# Mutating an antibody against a Pediococcus bacteriocin immunity protein

The target is a bacteriocin immunity protein from Pediococcus: MGEFTMNEKYQQLSELIGKAFFEPEFKSDPKIQNTITTAATQLHNHEDYTKIAVELSLGITNLYLTQHKVATILKTIYDFVADDADATKLDLQTRRNLGILSGYVRSPLNSDKIW

The starting antibody Fv, numbered sequentially along each chain: VH: EVQLVQSGAEVKKPGASVKVSCKASGYNVLNSLMYWVRQAPGQGLEWIGEIYFGNGKANFNEKFKSRATLTVDTSTSTAYLELSSLRSEDTAVYYCARNFNFAYWGQGTLVTVSS VL: DIQMTQSPSSLSASVGDRVTITCKASQNIDQGVAWFQQKPGKAPKGLIRSASSLQSGVPSRFSGSGSGTDFTLTISSLQPEDFATYYCQQNYYAPWTFGQGTKVEIK

This is the structural model for those sequences.
């Protein structure tokens, strides 16, 4: 399978986001509701694709690492945007607002208590 | 081209620690998950844990949680697994792999624990 | 933890044969199954995700099916390069767990 053009990536991601709205986890988790709804709005408004990809990957990852489970459609979305989620293209303030760290980072001994 | 290049083989005595590195290239790591999996000689695969480069949040298989430390260095695009209090049953090839779909794997690092 | 039980543990087959490998989960995992191929001395290579979705670059002779607890990997016409060990993996709920493997050998 070859690489998608930017327009194809945008269209494909919009389709995946639409499917995510029908997942039971969407209705039961306010954090993922916010993540998916924000992405849908950004796609509708044709906002920067890289920023959408970074925020989706972060939101899905945080959900997964907190709940130890994530719906298949959300894993598909994460894997779809992973190569495009280049946070170095975001300004420093945006990265700070998203909690994206730089440098050497050690995982906490008890990840369930630290977010 | 995406590549995950791991550190070389290690020989350790029981009770020692080992630190295996996994350097990623060909993509931006900042918003990616890195999984760690091991395979004892002639045996199947066993998940150790994973870490998100962006914020250092990690999950662990409970079997390893008390002995495993996961770290990342975003400036060198490198993830690390440290396993302490080594036993002979920790002899295995240790792999890093990225994302939910495990599409990309490192070449493996053989860790031998023997007296 | 969710156990993944593969069968058979090994099989012998000839080039051109249809090969079927099954994997059973200890609880309902919807479609949260991946399949991997591993050749001696090499890292595993992803074949199938989400029970039935082919990974990029994987030949169409590979297919996956199943939902719930029972999953199947099928190779419709075995090729010389397909002699390897195959693993299923659940990625529905951590800890991720793998089947014991199925070694496919030349007859």
């Amino acid at each position: 399978m070859g690489e998608f053009t930017m327009n194809e990536k945008y269209q494909q991601l919009s389709e995946l986001i639409g499917k995510a709205f029908f997942e039971p986890e969407f209705k039961s988790d306010p954090k993922i509701q916010n993540t998916i709804t924000t992405a849908a709005t950004q796609l509708h408004n044709h906002e920067d694709y890289t920023k959408i990809a970074v925020e989706l990957s972060l939101g899905i990852t945080n959900l997964y690492l907190t709940q130890h489970k994530v719906a298949t459609i959300l894993k598909t979305i994460y894997d779809f945007v992973a190569d495009d989620a280049d946070a170095t293209k975001l300004d420093l303030q945006t990265r700070r607002n998203l909690g994206i760290l730089s440098g050497y980072v050690r995982s906490p001994l008890n990840s369930d208590k630290i977010w | 081209e995406v590549q995950l290049v791991q550190s070389g083989a290690e020989v350790k005595k029981p009770g020692a620690s080992v630190k295996v590195s996994c350097k990623a290239s060909g993509y931006n790591v900042l918003n990616s998950l890195m999984y760690w999996v091991r395979q004892a000689p002639g045996q199947g695969l066993e998940w150790i844990g994973e870490i998100y480069f962006g914020n250092g949040k990690a999950n662990f298989n409970e079997k390893f949680k008390s002995r495993a430390t996961l770290t990342v260095d975003t400036s060198t695009s490198t993830a690390y697994l440290e396993l302490s209090s080594l036993r002979s049953e920790d002899t295995a090839v240790y792999y890093c792999a990225r994302n939910f779909n495990f599409a990309y794997w490192g070449q493996g690092t053989l860790v031998t624990v023997s007296s | 933890d969710i156990q993944m039980t593969q069968s058979p543990s090994s099989l012998s087959a000839s080039v051109g044969d249809r090969v079927t490998i099954t994997c059973k989960a200890s609880q309902n995992i919807d479609q949260g199954v991946a399949w991997f191929q591993q050749k001696p001395g090499k890292a595993p290579k992803g074949l199938i995700r989400s029970a039935s979705s082919l990974q990029s670059g994987v030949p169409s002779r590979f297919s996956g099916s199943g939902s719930g607890t029972d999953f199947t990997l099928t190779i419709s016409s075995l090729q010389p390069e397909d002699f390897a060990t195959y693993y299923c993996q659940q990625n529905y709920y951590a800890p991720w767990t793998f089947g014991q493997g199925t070694k496919v050998e030349i007859k």

All structures and binding outcomes here come from computation, not experiment.

## 1. VL A94T

VL A94, in CDR-L3, rests against the target's H68, and their backbones share a hydrogen bond. Briefly, what does threonine do to predicted binding? It improves it, and this mutant becomes the current lead.

VL T94 keeps those contacts, adds a hydrogen bond to the H68 backbone and reaches the target's Y64. Its hydroxyl and methyl groups probably suit a spot that is both polar and aromatic.

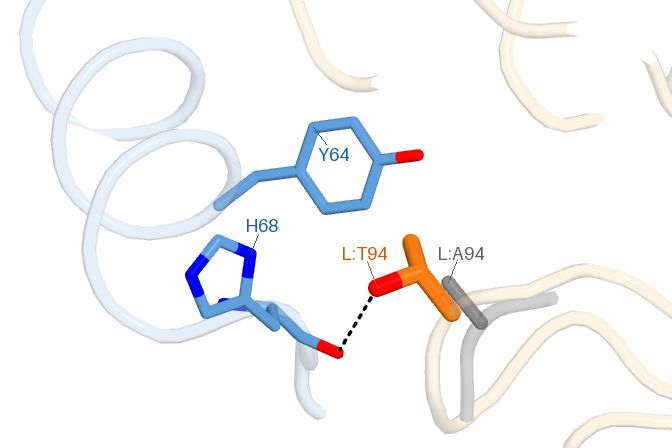
VL A94T beside Y64 and H68, with the old side chain gray, the new one orange and target residues blue. The close-ups each come from a single predicted structure, whose polar contacts are dashed; only those that persist from model to model count as bonds in the text.

## 2. VH F53D and F100T

VH F53, in CDR-H2, has no steady contact, while VH F100, in CDR-H3, nestles among the target's Y64, V70, K75 and Y78. Is predicted binding up, down or flat after both mutations? Sharply down.

The antibody shifts, leaving VH T100 hydrogen-bonded to the target's K113 backbone and VH D53 grazing its L101. Losing the ring at VH 100 is a plausible cause, but the pair cannot be separated.

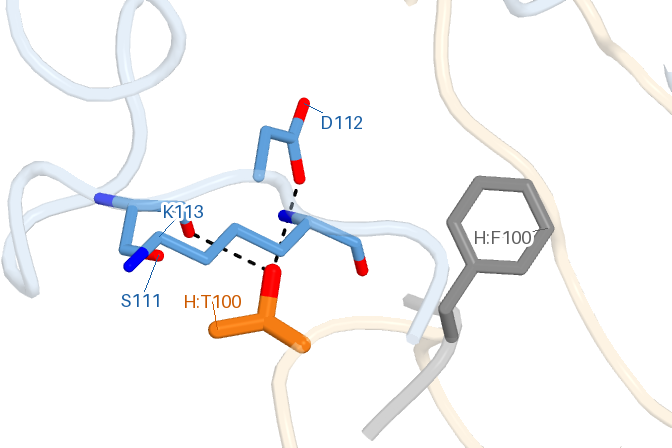
VH F100T near target S111, D112 and K113, with the old binder overlaid on the new pose.

## 3. VH G54L

VH G54, in CDR-H2, makes a backbone hydrogen bond with the target's L101. Is leucine bad news for binding? No, the prediction is neutral, and the current lead stays.

Leucine keeps the bond and leans on the target's L58 and I100. Contacts lost elsewhere, including VH L30 against the target's A87, may offset that gain.

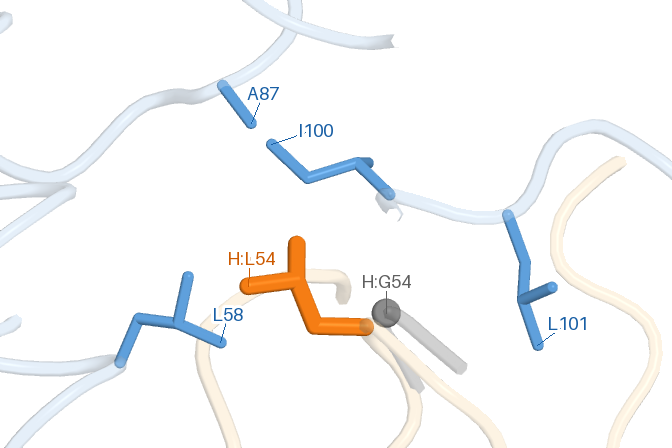
VH G54L with target L58, A87, I100 and L101.

## 4. VL D30S

VL D30, in CDR-L1, sits near the target's E25, another negative charge. True or false: serine would cost some binding. False; predicted binding is retained, though the mutation is not adopted.

Serine removes the like-charge pairing and only brushes the target's E25 and T72. Any repulsion here was probably minor.

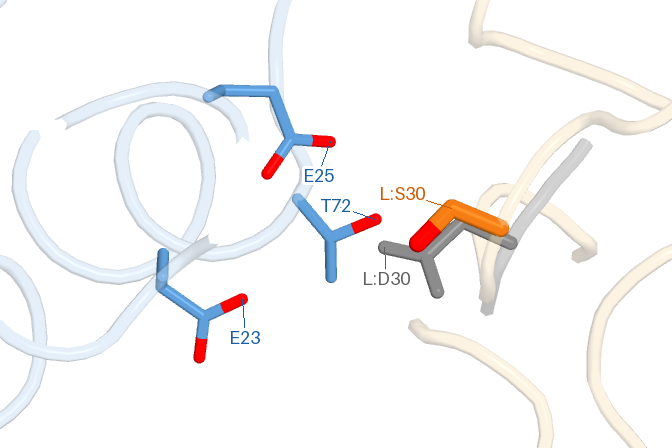
VL D30S with target E23, E25 and T72.

## 5. VH N101L

VH N101, in CDR-H3, lies against the target's D79. Does leucine reduce affinity? Yes, modelled affinity decreases.

Leucine still touches D79, so the contacts say little. A polar amide may simply be a better neighbor for a carboxylate than a hydrocarbon is.

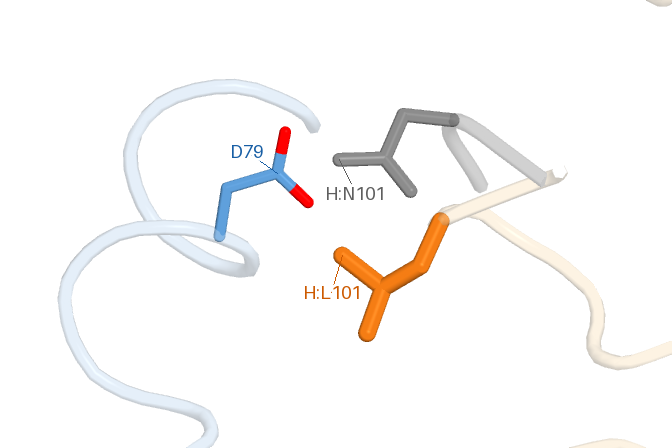
VH N101L beside target D79.

## 6. VH Y52F

VH Y52, in CDR-H2, lies across the target's L58 and T61. What does phenylalanine do to predicted binding? Essentially nothing, so tyrosine stays.

The ring touches the same residues, suggesting that the hydroxyl contributes little.

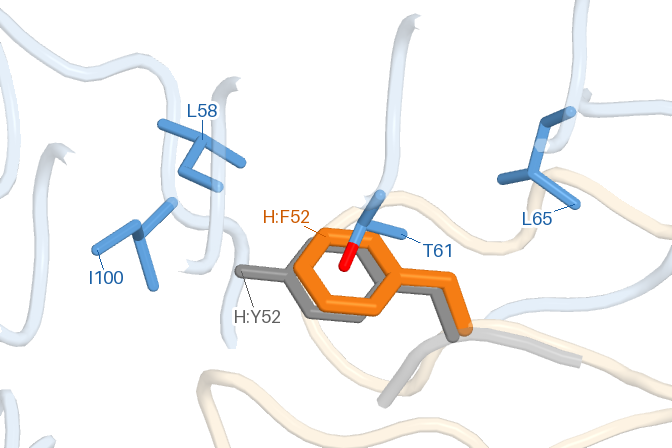
VH Y52F with target L58, T61, L65 and I100.

## 7. VL Y93N

VL Y93, in CDR-L3, presses against the target's K69. With asparagine, does computed binding go up, go down or stay flat? It goes down.

Asparagine only skims the target's Q67, H68 and K69, and neighboring VL Y92 loses a hydrogen bond to the target's E25. The short amide probably cannot lie along the lysine as the ring did.

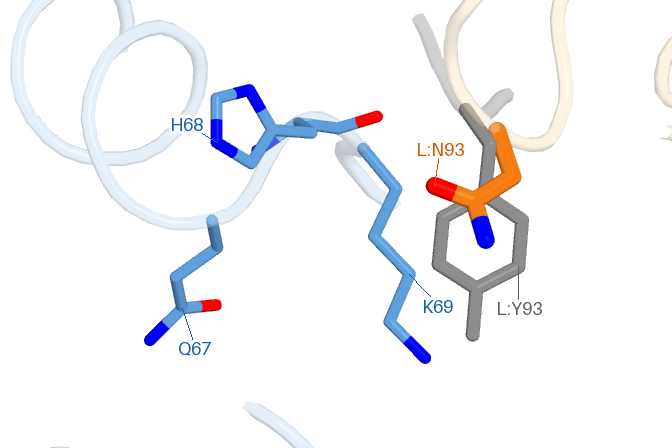
VL Y93N with target Q67, H68 and K69.

## 8. VH F100W

VH F100 occupies the pocket lined by the target's Y64, V70, K75 and Y78. Is a bigger ring bad news? Yes, predicted binding suffers.

Tryptophan keeps those partners and even reaches the target's I60, but VH N101 loses touch with the target's D79. The extra bulk may push the loop out of place.

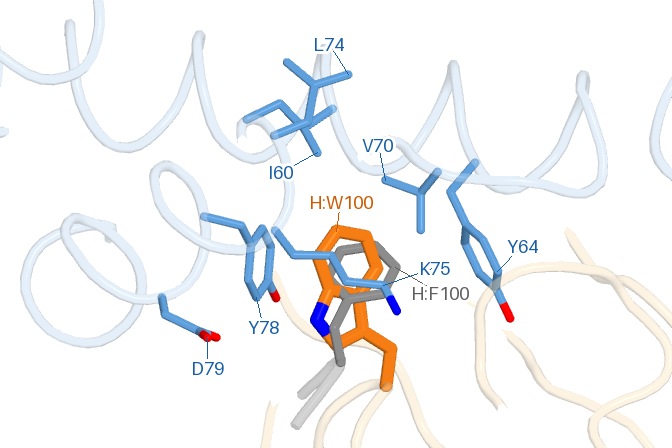
VH F100W among target I60, Y64, V70, K75 and Y78.

## 9. VH N31R and G56S

VH N31, in CDR-H1, hydrogen-bonds to the target's S57 and V54 backbone and touches its A85. VH G56, in CDR-H2, grazes the target's V105 and S107. True or false: these mutations together would cost binding. True, in the prediction.

The pose shifts, with VH R31 against the target's S57, L58 and A85, and VH S56 without a steady partner. VH L30, L33 and Y52 each lose hydrophobic packing, although VH Y52 picks up the target's L65. That rearrangement may explain the drop, but neither mutation can be singled out.

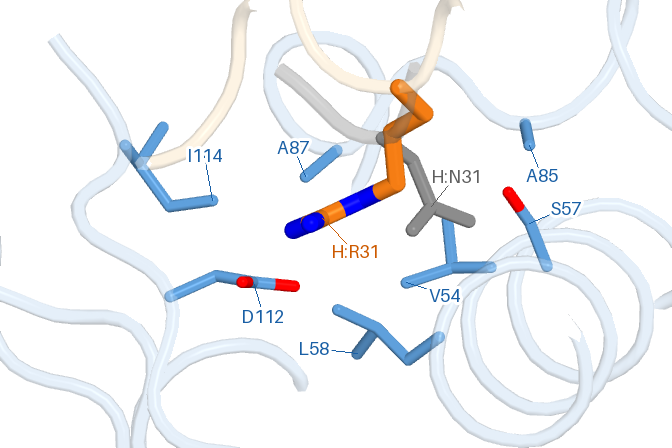
VH N31R with target V54, S57, L58 and A85.

## 10. VH F100Q

The ring of VH F100 spans the target's Y64, V70, K75 and Y78. Does glutamine reduce affinity? Yes, affinity is expected to fall.

Only the Y78 contact survives. A flexible polar chain seems a poor filling for this largely hydrophobic pocket.

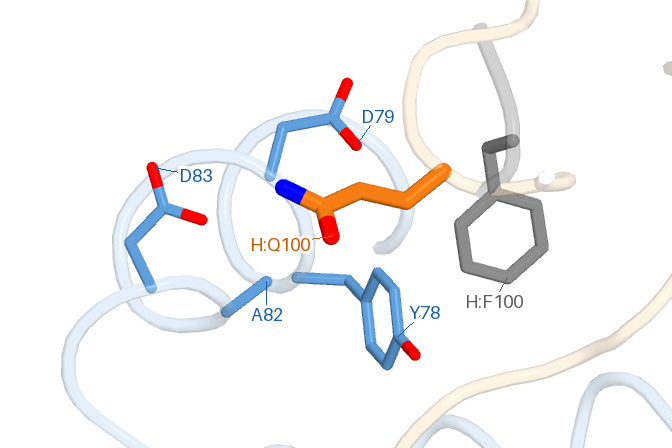
VH F100Q near target Y78, D79, A82 and D83, with the old binder overlaid on the new pose.

## 11. VL Y93F

VL Y93 rests on the target's K69. In short, how does removing its hydroxyl affect binding? No real effect is predicted, and the current lead stands.

Phenylalanine still lies against K69, so packing along the lysine appears to matter more than the hydroxyl.

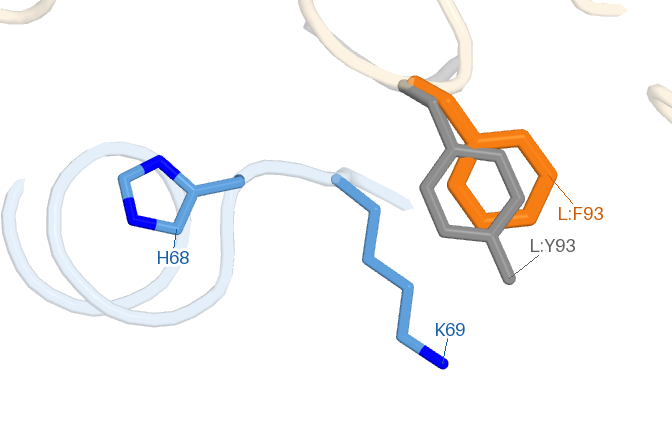
VL Y93F with target H68 and K69.

## 12. VL Q31E and Y93E

VL Q31, in CDR-L1, makes glancing contact with the target's T72, and VL Y93 leans on its K69. Up, down or flat with glutamate at both? Predicted binding is up, and both mutations enter the current lead.

VL E93 still packs against K69, while VL E31 has no steady contact. Negative charge may complement the target's nearby lysines, but no salt bridge appears for either glutamate, and the credit cannot be divided.

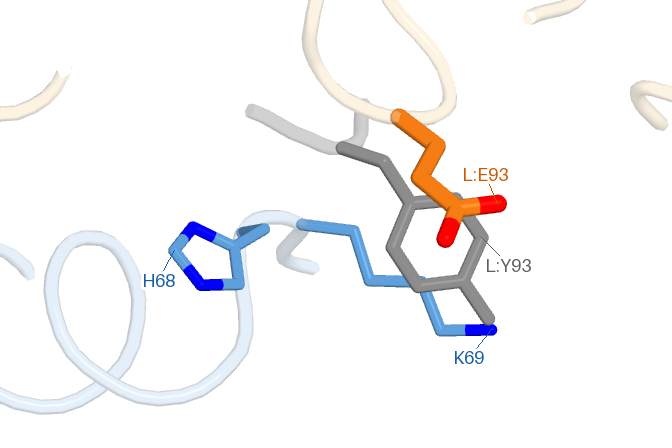
VL Y93E with target H68 and K69.

## 13. VH Y52S

In the current lead, VH Y52 sits on the target's T61. Is serine bad news for binding? Yes, the predicted loss is large.

Serine hardly reaches the target's T61 and L65, and VL E93 and T94 lose packing too. Since phenylalanine was tolerated, the ring's bulk probably helps seat the antibody on this helix.

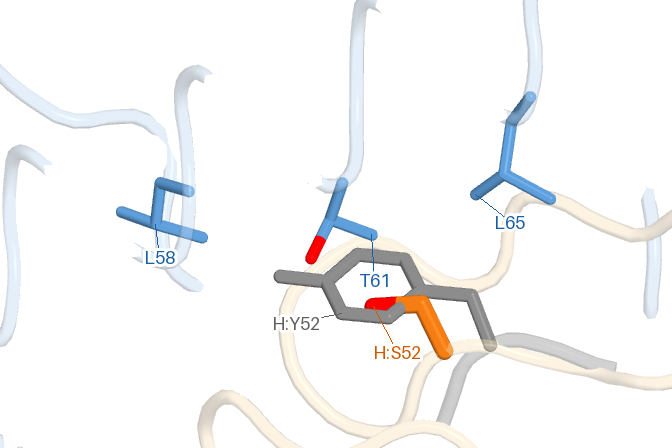
VH Y52S with target L58, T61 and L65.

## 14. VH F100I

VH F100 contacts the target's Y64, V70, K75 and Y78, and its backbone now hydrogen-bonds to the target's D79. True or false: isoleucine would cost binding. True; computed binding falls steeply.

Isoleucine holds on to K75 and Y78 but loses Y64, V70 and the D79 bond. Hydrophobicity alone seems insufficient without the reach of a flat ring.

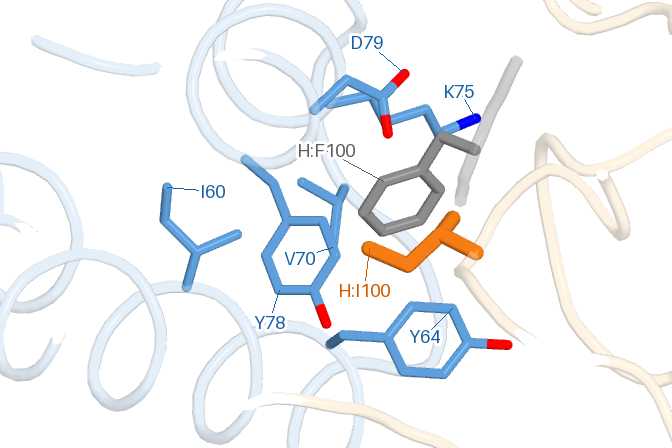
VH F100I with target Y64, V70, K75, Y78 and D79.

## 15. VH F100Y

VH F100 sits in the same target pocket, with V70 among its partners and its backbone bonded to D79. Does adding a hydroxyl reduce affinity? Yes, predicted affinity drops substantially.

Tyrosine keeps the target's Y64, K75 and Y78 but loses V70, and both VH 100 and 101 lose their backbone bonds to D79. A new salt bridge from VL R49 to D79 does not compensate. The pocket may have no comfortable place for a hydroxyl.

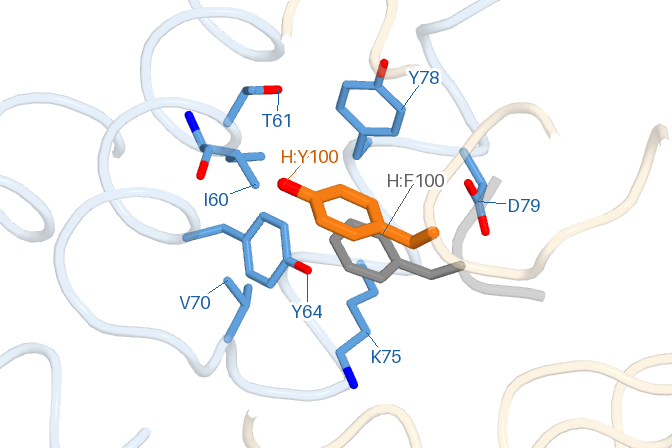
VH F100Y with target Y64, V70, K75, Y78 and D79.

## 16. VH G54L

In the current lead, which now carries the VL glutamates, VH G54 has no steady contact. Briefly, what does leucine do in this setting? It improves predicted binding and is carried forward.

VH L54 packs against the target's L58 and makes a backbone hydrogen bond with its L101, while VH Y52 gains the target's Y78. Leucine was neutral when glycine already made that bond, so it may have more to add here.

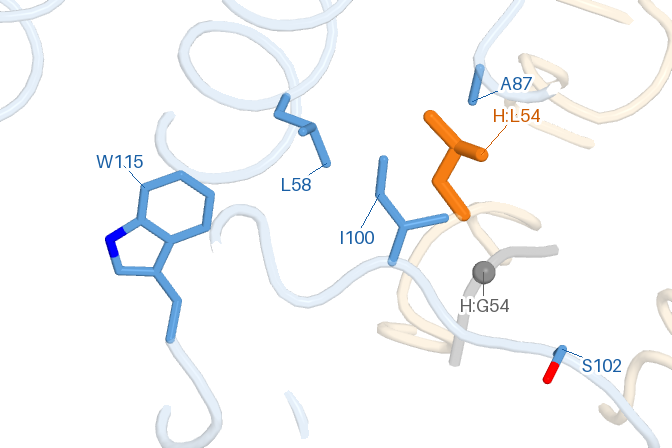
VH G54L with target L58, A87 and I100.

## 17. VH N31L

VH N31 now hydrogen-bonds to the target's S57, Y78 and A82 backbone, and rests against its Y78 and A85. Up, down or flat with leucine? Modelled binding is up, and this mutant becomes the current lead.

The pose shifts. VH L31 packs against the target's V54 and L58 while its backbone bonds to S57 and Y78, and VH L33 and Y52 gain the target's L65. Better hydrophobic packing probably outweighs the lost polar contacts.

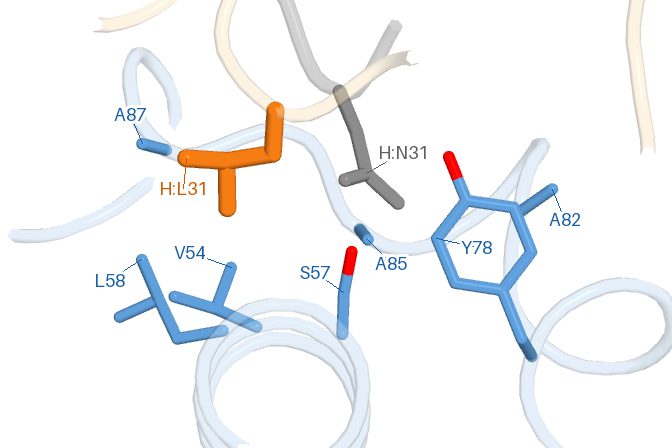
VH N31L with target V54, S57, L58 and Y78.

## What this target wants from a binder

The best design combines VL Q31E, Y93E and A94T with VH N31L and G54L, and is predicted to bind far better than the start: VH: EVQLVQSGAEVKKPGASVKVSCKASGYNVLLSLMYWVRQAPGQGLEWIGEIYFLNGKANFNEKFKSRATLTVDTSTSTAYLELSSLRSEDTAVYYCARNFNFAYWGQGTLVTVSS VL: DIQMTQSPSSLSASVGDRVTITCKASQNIDEGVAWFQQKPGKAPKGLIRSASSLQSGVPSRFSGSGSGTDFTLTISSLQPEDFATYYCQQNYETPWTFGQGTKVEIK

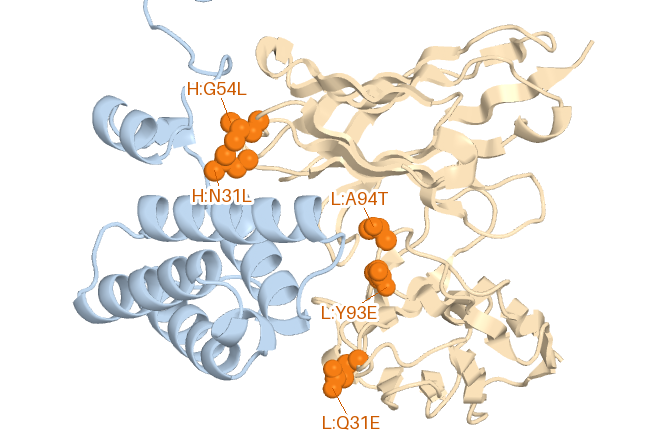
The final complex, with the target pale blue, the binder pale orange and mutated side chains as orange spheres.

The predictions favor phenylalanine at VH 100, against the target's Y64, K75 and Y78. They also favor an aromatic ring at VH 52 and leucine at VH 31, which join VH L33 in covering the target's V54, L58, T61 and L65. Leucine at VH 54 helps only in context and has no steady contact in the final model.

Around that core, the models favor threonine at VL 94, beside the target's Y64 and H68, and a side chain at VL 93 long enough to lie along its K69. Glutamate serves there when paired with VL E31. The final interface also has salt bridges from VH R98 to the target's D83 and from VL R49 to its D79, plus hydrogen bonds from VH E50 and VL W96 to its Y64, though none of these positions was mutated.

The predictions argue against serine at VH 52, asparagine at VL 93, leucine at VH 101 and every replacement tried at VH 100, even one as similar as tyrosine.